# Mutating a minibinder against flagellar FliJ

The target is the flagellar FliJ protein from Aliikangiella.

Target sequence: MVRSKRLKPIKKLAQNNEKAAAKALGESLDNHKQELQKLNQLEQYRIEYLTEMEEKVKAGVSGAALQHYHQFLNKLNLAITQQKDVIQKSTEQVDINQDQWKSKHSRTKAISQVMTKIKDKEVKQKEKKESAQIDEMSTQAFIRRQNSNGLG

Starting binder: MSEEIEELMRQIEAIRREGKRAKENGEDTSEYLAEAKKLFFKILPEALMEDKSPEELSYLLSWFVGVPKDIQ

Folding the sequences together gives this model.
């Protein structure tokens, strides 16, 4: 029986679902990378800011200037903390999408393996049928030759 | 977004265009990157002190990520 072609639409749907999951995973990986780059920008700036302010403090600063320094540094540190929270959430989203892709990939692989087993069975059945047909034709040719010779 | 921030962003965009041209010609782009970073570090303190919206800061950071990407 040709049952393997009944699985083609099921395999196609599984492949489309896997492709969609792969796309979602790729998008979440790109987003995670972008969020890391934002953190890097903030941290690089903080290093330079602290270096500059350290030099100004050594040279002498007013109390008003020092208060402005602390206010700004607090805002910068808060932005960095918030960005770290965003990165953690983006990591969790990548993990979710990776698990989803693994599930869809496994389903596609399982369907493909079933189709291969069914196709192998179909090939073996076709070969067995062909061998029986060849044997039957040989038998009929032998019987026909026997009948012709028996007129004698 | 303040007029000062917008002017600095325009200057960075000009550097981005010239840096992209230099990259395409196989020229060294490190000074374009350094200048763009210097100008962006003038934007950040203005944005942090003037703009309390996390969304606007996130926009500026995302926008600047594209600059080194174009010219490195």
């Amino acid at each position: 029986m040709v049952r393997s072609k009944r699985l083609k639409p099921i395999k196609k749907l599984a492949q489309n679902n896997e492709k969609a999951a792969a796309k979602a995973l790729g998008e979440s990986l790109d987003n995670h990378k972008q969020e890391l780059q934002k953190l890097n920008q903030l941290e690089q700036y903080r290093i330079e800011y602290l270096t500059e302010m350290e030099e100004k403090v050594k040279a002498g600063v007013s109390g008003a200037a020092l208060q402005h320094y602390h206010q700004f540094l607090n805002k910068l540190n808060l932005a960095i903390t918030q960005q770290k929270d965003v990165i953690q959430k983006s990591t969790e989203q990548v993990d979710i999408n990776q698990d989803q892709w693994k599930s869809k990939h496994s389903r596609t692989k399982a369907i493909s393996q079933v189709m291969t087993k069914i196709k192998d069975k179909e090939v073996k059945q076709k070969e067995k049928k062909e061998s029986a047909q060849i044997d039957e034709m040989s038998t009929q040719a032998f019987i026909r030759r026997q009948n012709s010779n028996g007129l004698g | 977004m303040s007029e000062e921030i917008e002017e600095l962003m325009r200057q960075i965009e000009a550097i981005r265009r010239e840096g992209k041209r230099a990259k395409e010609n196989g020229e060294d782009t490190s000074e374009y990157l350094a200048e763009a970073k210097k100008l962006f570090f003038k934007i950040l303190p203005e944005a942090l002190m003037e703009d309390k919206s996390p969304e606007e800061l996130s926009y500026l950071l995302s926008w600047f990520v594209g600059v080194p990407k174009d010219i490195q």

All structures and outcomes here come from computation, and none from experiment.

## 1. F41→L, L61→A, V65→I

How do these mutations in the binder's second and third helices fare?

Prediction: They are expected to reduce affinity sharply, and the mutant cannot be placed reliably. In the parent, F41 lies against target Q44, Y45 and E48, L61 against K38, Q41 and L42, and V65 against Q37. Shrinking the first two probably removes useful packing.

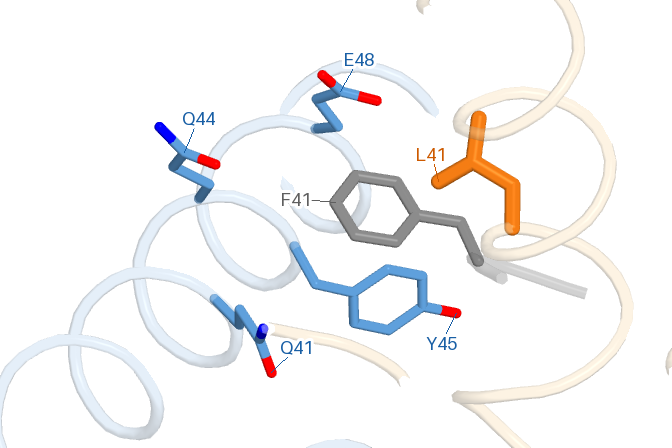
F41→L near target Q44, Y45 and E48, overlaid on the parent's pose, with the old side chain gray, the new one orange and target residues blue. Here and below, any dashes link polar atoms that lie close in one sampled model; the text goes by what most predictions agree on, which may be fewer bonds.

## 2. M49→N, D51→N, K52→P

What happens when the end of helix 2 and the following loop change?

Prediction: The mutant scores far below the parent, with no dependable binding mode. Binder M49 loses its packing on target F72 and K75. Neither loop residue holds a steady contact in the parent, though proline could distort the backbone.

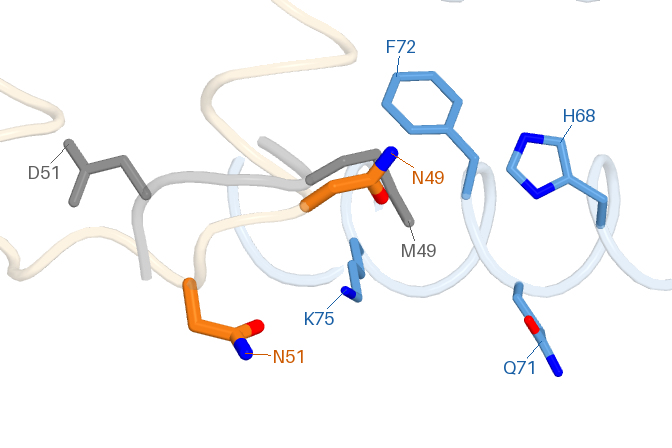
M49→N and D51→N near target H68, F72 and K75.

## 3. L44→Q, L48→A

Can helix 2 do without these leucines?

Prediction: The calculation strongly disfavors the mutant and leaves its position uncertain. The parent's L44 rests on target Y45, and L48 on F72 and L76. Polar glutamine and small alanine are likely poor partners for this hydrophobic patch.

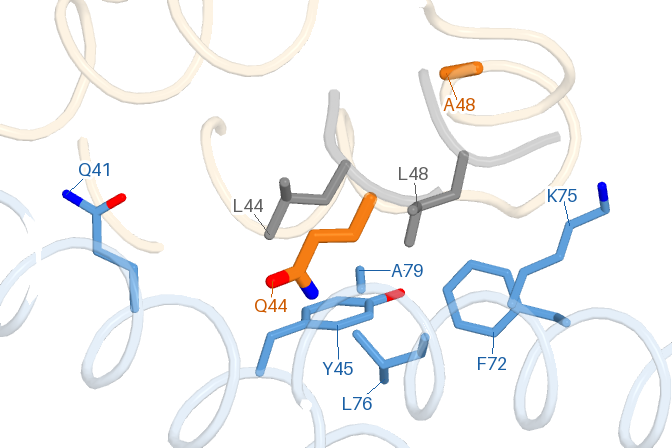
L44→Q and L48→A near target Y45, F72 and L76, overlaid on the parent's pose.

## 4. L61→D, S62→Q, F64→H

How does a more polar helix 3 compare?

Prediction: It is predicted to diminish binding greatly, and no convincing complex forms. In the parent, S62 hydrogen-bonds to target K38 and F64 grazes Q41. Aspartate at binder position 61 could attract K38, but probably cannot replace leucine's packing against L42.

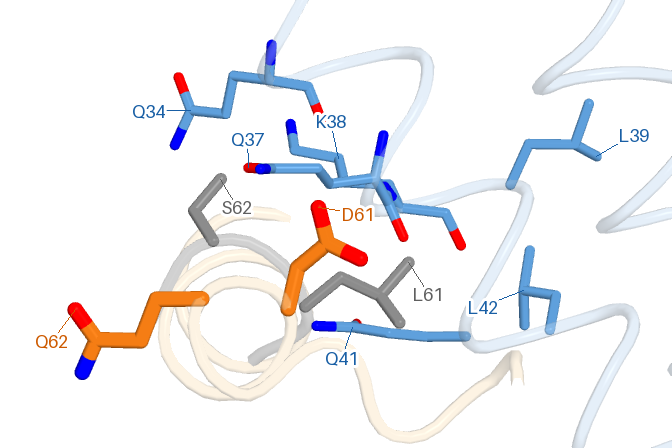
L61→D and S62→Q near target K38, Q41 and L42, overlaid on the parent's pose.

## 5. S58→Y, F64→Y

What do two tyrosines do in helix 3?

Prediction: The mutant scores well below the parent and has no trustworthy pose. The parent's S58 hydrogen-bonds to target K38. Tyrosine keeps a hydroxyl but holds it much farther out, on a ring that may not fit.

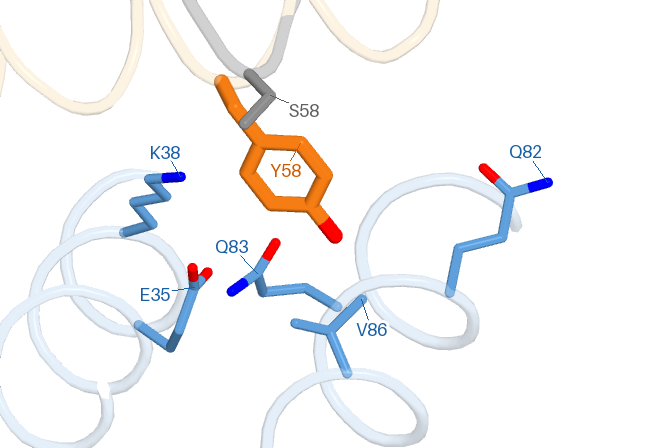
S58→Y near target E35, K38 and Q83, overlaid on the parent's pose.

## 6. K37→Y, L44→K, F64→T

What follows from removing one lysine and introducing another?

Prediction: The mutant is disfavored by the calculation and docks differently. Binder K37's salt bridge to target E48 gives way to tyrosine packing on target K38. The new K44 only brushes target Y45, and T64 has no lasting contact. Lost hydrophobic packing may explain the shift.

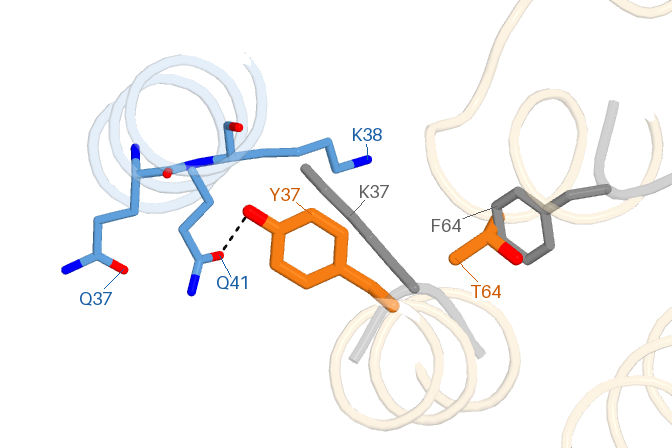
K37→Y and F64→T near target Q37, K38 and Q41, with the parent overlaid on the new pose.

## 7. P45→Y, L61→I

How does an added ring fare alongside a leucine isomer?

Prediction: A large drop in affinity is expected, with no reliable docking. The parent's P45 sits against target Y45 and F72, where tyrosine may be too bulky. Isoleucine branches closer to the backbone than leucine and could also fit poorly beside target L42.

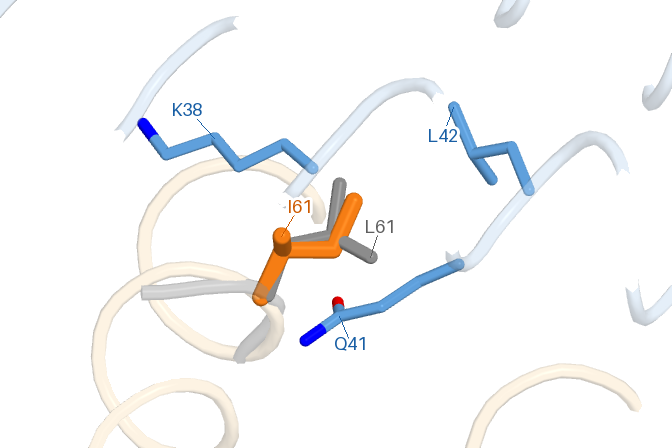
L61→I near target K38, Q41 and L42, overlaid on the parent's pose.

## 8. S58→W, F64→H, V65→T

What is the effect of reworking helix 3 this way?

Prediction: The calculation heavily disfavors it and settles on no clear pose. Tryptophan may crowd the spot where binder S58 bonds to target K38. Histidine and threonine also make the side chains facing target Q41 and Q37 more polar.

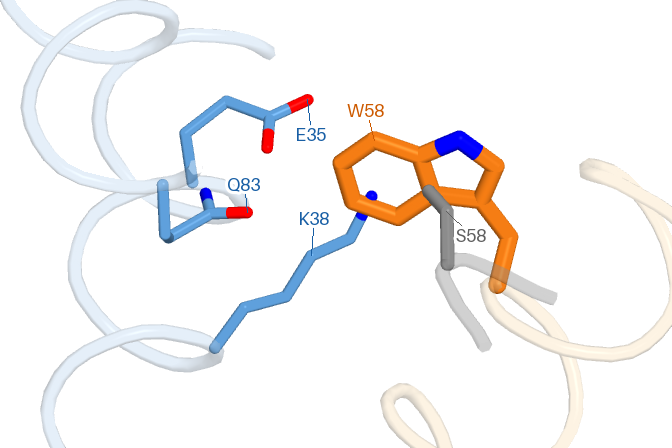
S58→W near target E35, K38 and Q83, overlaid on the parent's pose.

## 9. F40→S, S62→H, V65→T

Where does this mutant stand against the parent?

Prediction: It scores far below, with its placement unresolved. Histidine may disrupt binder S62's hydrogen bond to target K38, and threonine alters the packing on Q37. Binder F40 hardly reaches target Q41, but might support the binder's own fold.

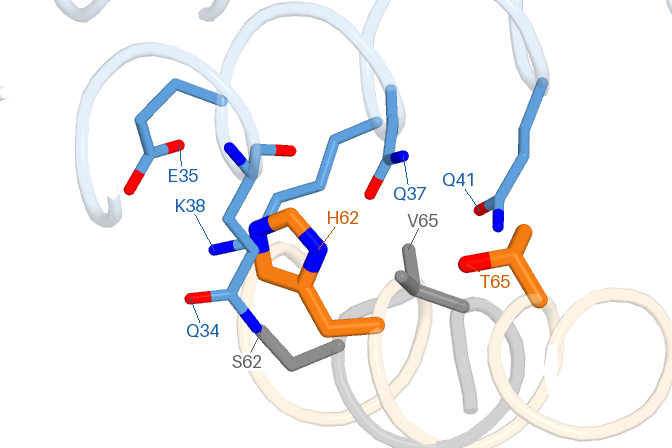
S62→H and V65→T near target Q34, Q37 and K38, overlaid on the parent's pose.

## 10. K37→T, M49→E, L61→S

How do these polar replacements perform?

Prediction: Together they are predicted to diminish binding severely, leaving no credible pose. Threonine cannot form the salt bridge to target E48, glutamate replaces the methionine on F72, and serine is likely too small to cover L42. Their separate effects are unknown.

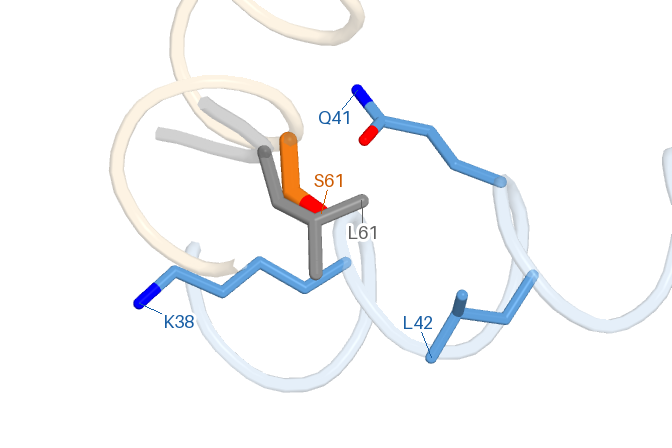
L61→S near target K38, Q41 and L42, overlaid on the parent's pose.

## 11. F41→W, L48→F, S62→N

What comes of enlarging three side chains?

Prediction: Affinity is expected to fall steeply, and no well-defined complex emerges. Binder F41 and L48 already pack against target Y45 and F72 respectively, so larger replacements may clash. Asparagine also changes the reach of the group bonding to target K38.

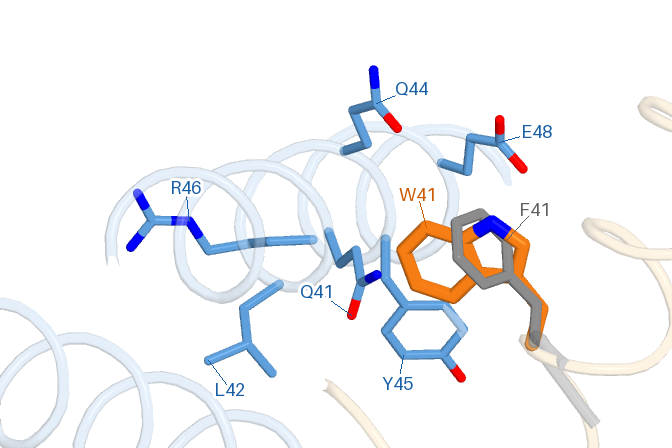
F41→W near target Q44, Y45 and E48, overlaid on the parent's pose.

## 12. L44→I, P45→H

How do these neighboring mutations in helix 2 fare?

Prediction: They are predicted to boost binding, and this mutant becomes the parent. Binder I44 keeps the packing on target Y45. H45 retains F72 but loses Y45, and binder K37's salt bridge to target E48 disappears. These contacts do not explain the gain; removing a proline may make the helix more regular.

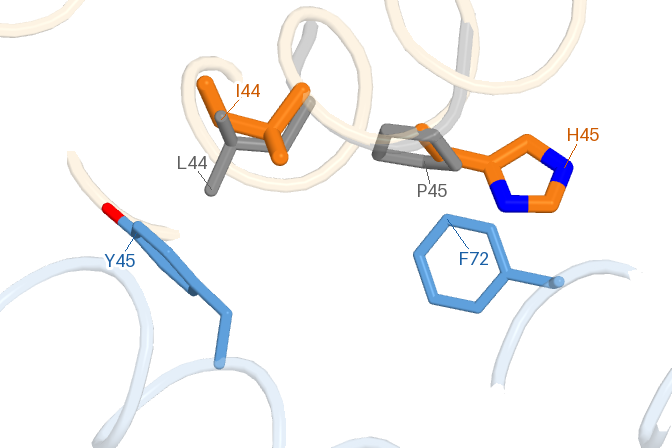
L44→I and P45→H beside target Y45 and F72.

## 13. H45→K, S58→N

What do lysine and asparagine bring to the new parent?

Prediction: The mutant scores below it, so neither mutation is kept. Binder K45 packs on both target Y45 and F72, N58 preserves the hydrogen bond to K38, and V65 gains packing on Q34. Nothing in these contacts accounts for the decline.

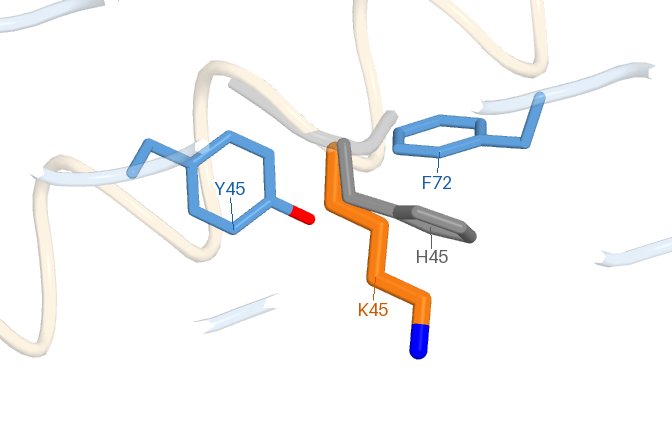
H45→K beside target Y45 and F72.

## 14. K37→Y, H45→Y, S58→F

What happens with three aromatic replacements?

Prediction: They are strongly disfavored by the calculation, which finds no dependable pose. The parent's K37 now only skims target Q44 and Y45, so it has little contact to lose. Phenylalanine cannot hydrogen-bond to target K38, and tyrosine may again crowd F72.

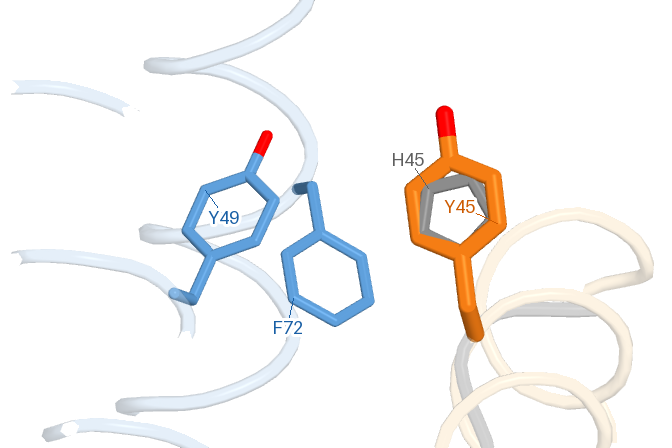
H45→Y near target Y49 and F72, overlaid on the parent's pose.

## 15. L48→F, L61→A

Can one leucine grow while another shrinks?

Prediction: This pair is expected to reduce affinity greatly, with no secure placement. Phenylalanine may overfill the space by target F72 and L76, while alanine would leave a gap by K38, Q41 and L42. Both mutations also appear in earlier low-scoring mutants.

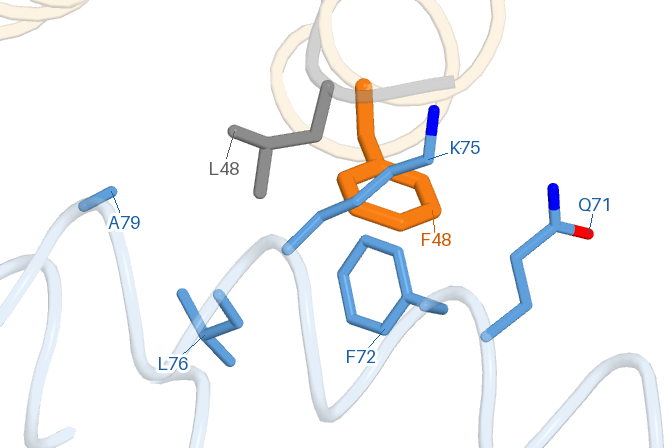
L48→F near target F72, K75 and L76, overlaid on the parent's pose.

## 16. H45→R, M49→E, S58→Q

How do three long polar side chains compare?

Prediction: They are expected to enhance affinity, and all three are kept. Binder R45 still packs on target F72 and adds a salt bridge to E52. E49 also stays on F72, while Q58 hydrogen-bonds to both K38 and Q83. Elsewhere, binder L48 gains a backbone hydrogen bond to target K75, F64 packs on Q41, and V65 on K38.

The reach of arginine and glutamine plausibly helps, though no mutation is tested alone. M49→E also appears in mutant 10, so its effect there may reflect its companions or its parent.

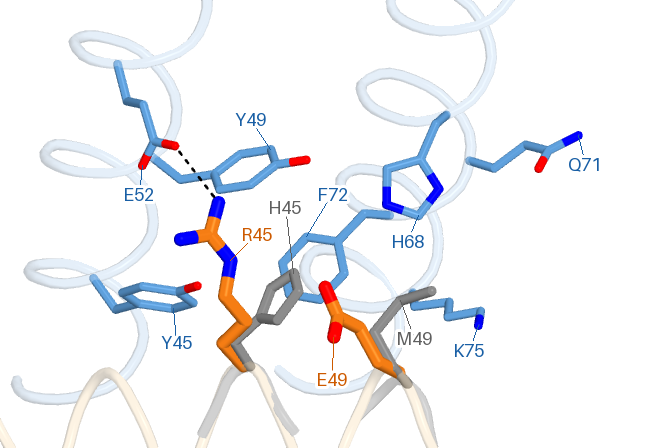
H45→R and M49→E near target E52, F72 and K75.

## The resulting design

Mutant 16 is the best overall, scoring far above the starting binder with a confidently modelled interface. It carries L44→I, P45→R, M49→E and S58→Q.

Final binder: MSEEIEELMRQIEAIRREGKRAKENGEDTSEYLAEAKKLFFKIIREALEEDKSPEELQYLLSWFVGVPKDIQ

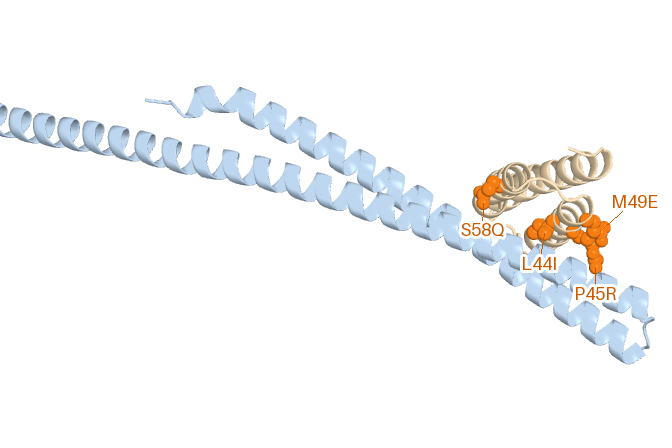
The final complex, with the target pale blue, the binder pale orange and side chains that differ from the start as orange spheres.

## What does FliJ want from a binder?

The predictions favor a hydrophobic center: binder F41 against target Q44, Y45 and E48, I44 against L42 and Y45, L48 against F72 and L76, and L61 against K38 and L42. Binder F64 and V65 extend this packing to target Q41, Q34 and K38.

Around it, they favor polar side chains that reach a partner. Binder R45 pairs with target E52 and shares F72 with binder E49, while D51 in the loop forms a salt bridge to target K75. Binder Q58 and S62 hydrogen-bond to target K38, and Q58 also reaches Q83. The initial salt bridge from binder K37 appears dispensable.

The calculations argue against replacing binder F41, L48, L61 or S62, putting polar residues at 44, or placing tyrosine at 45 or aromatic rings at 58. Because every mutant combines mutations, these position-by-position preferences remain inferences.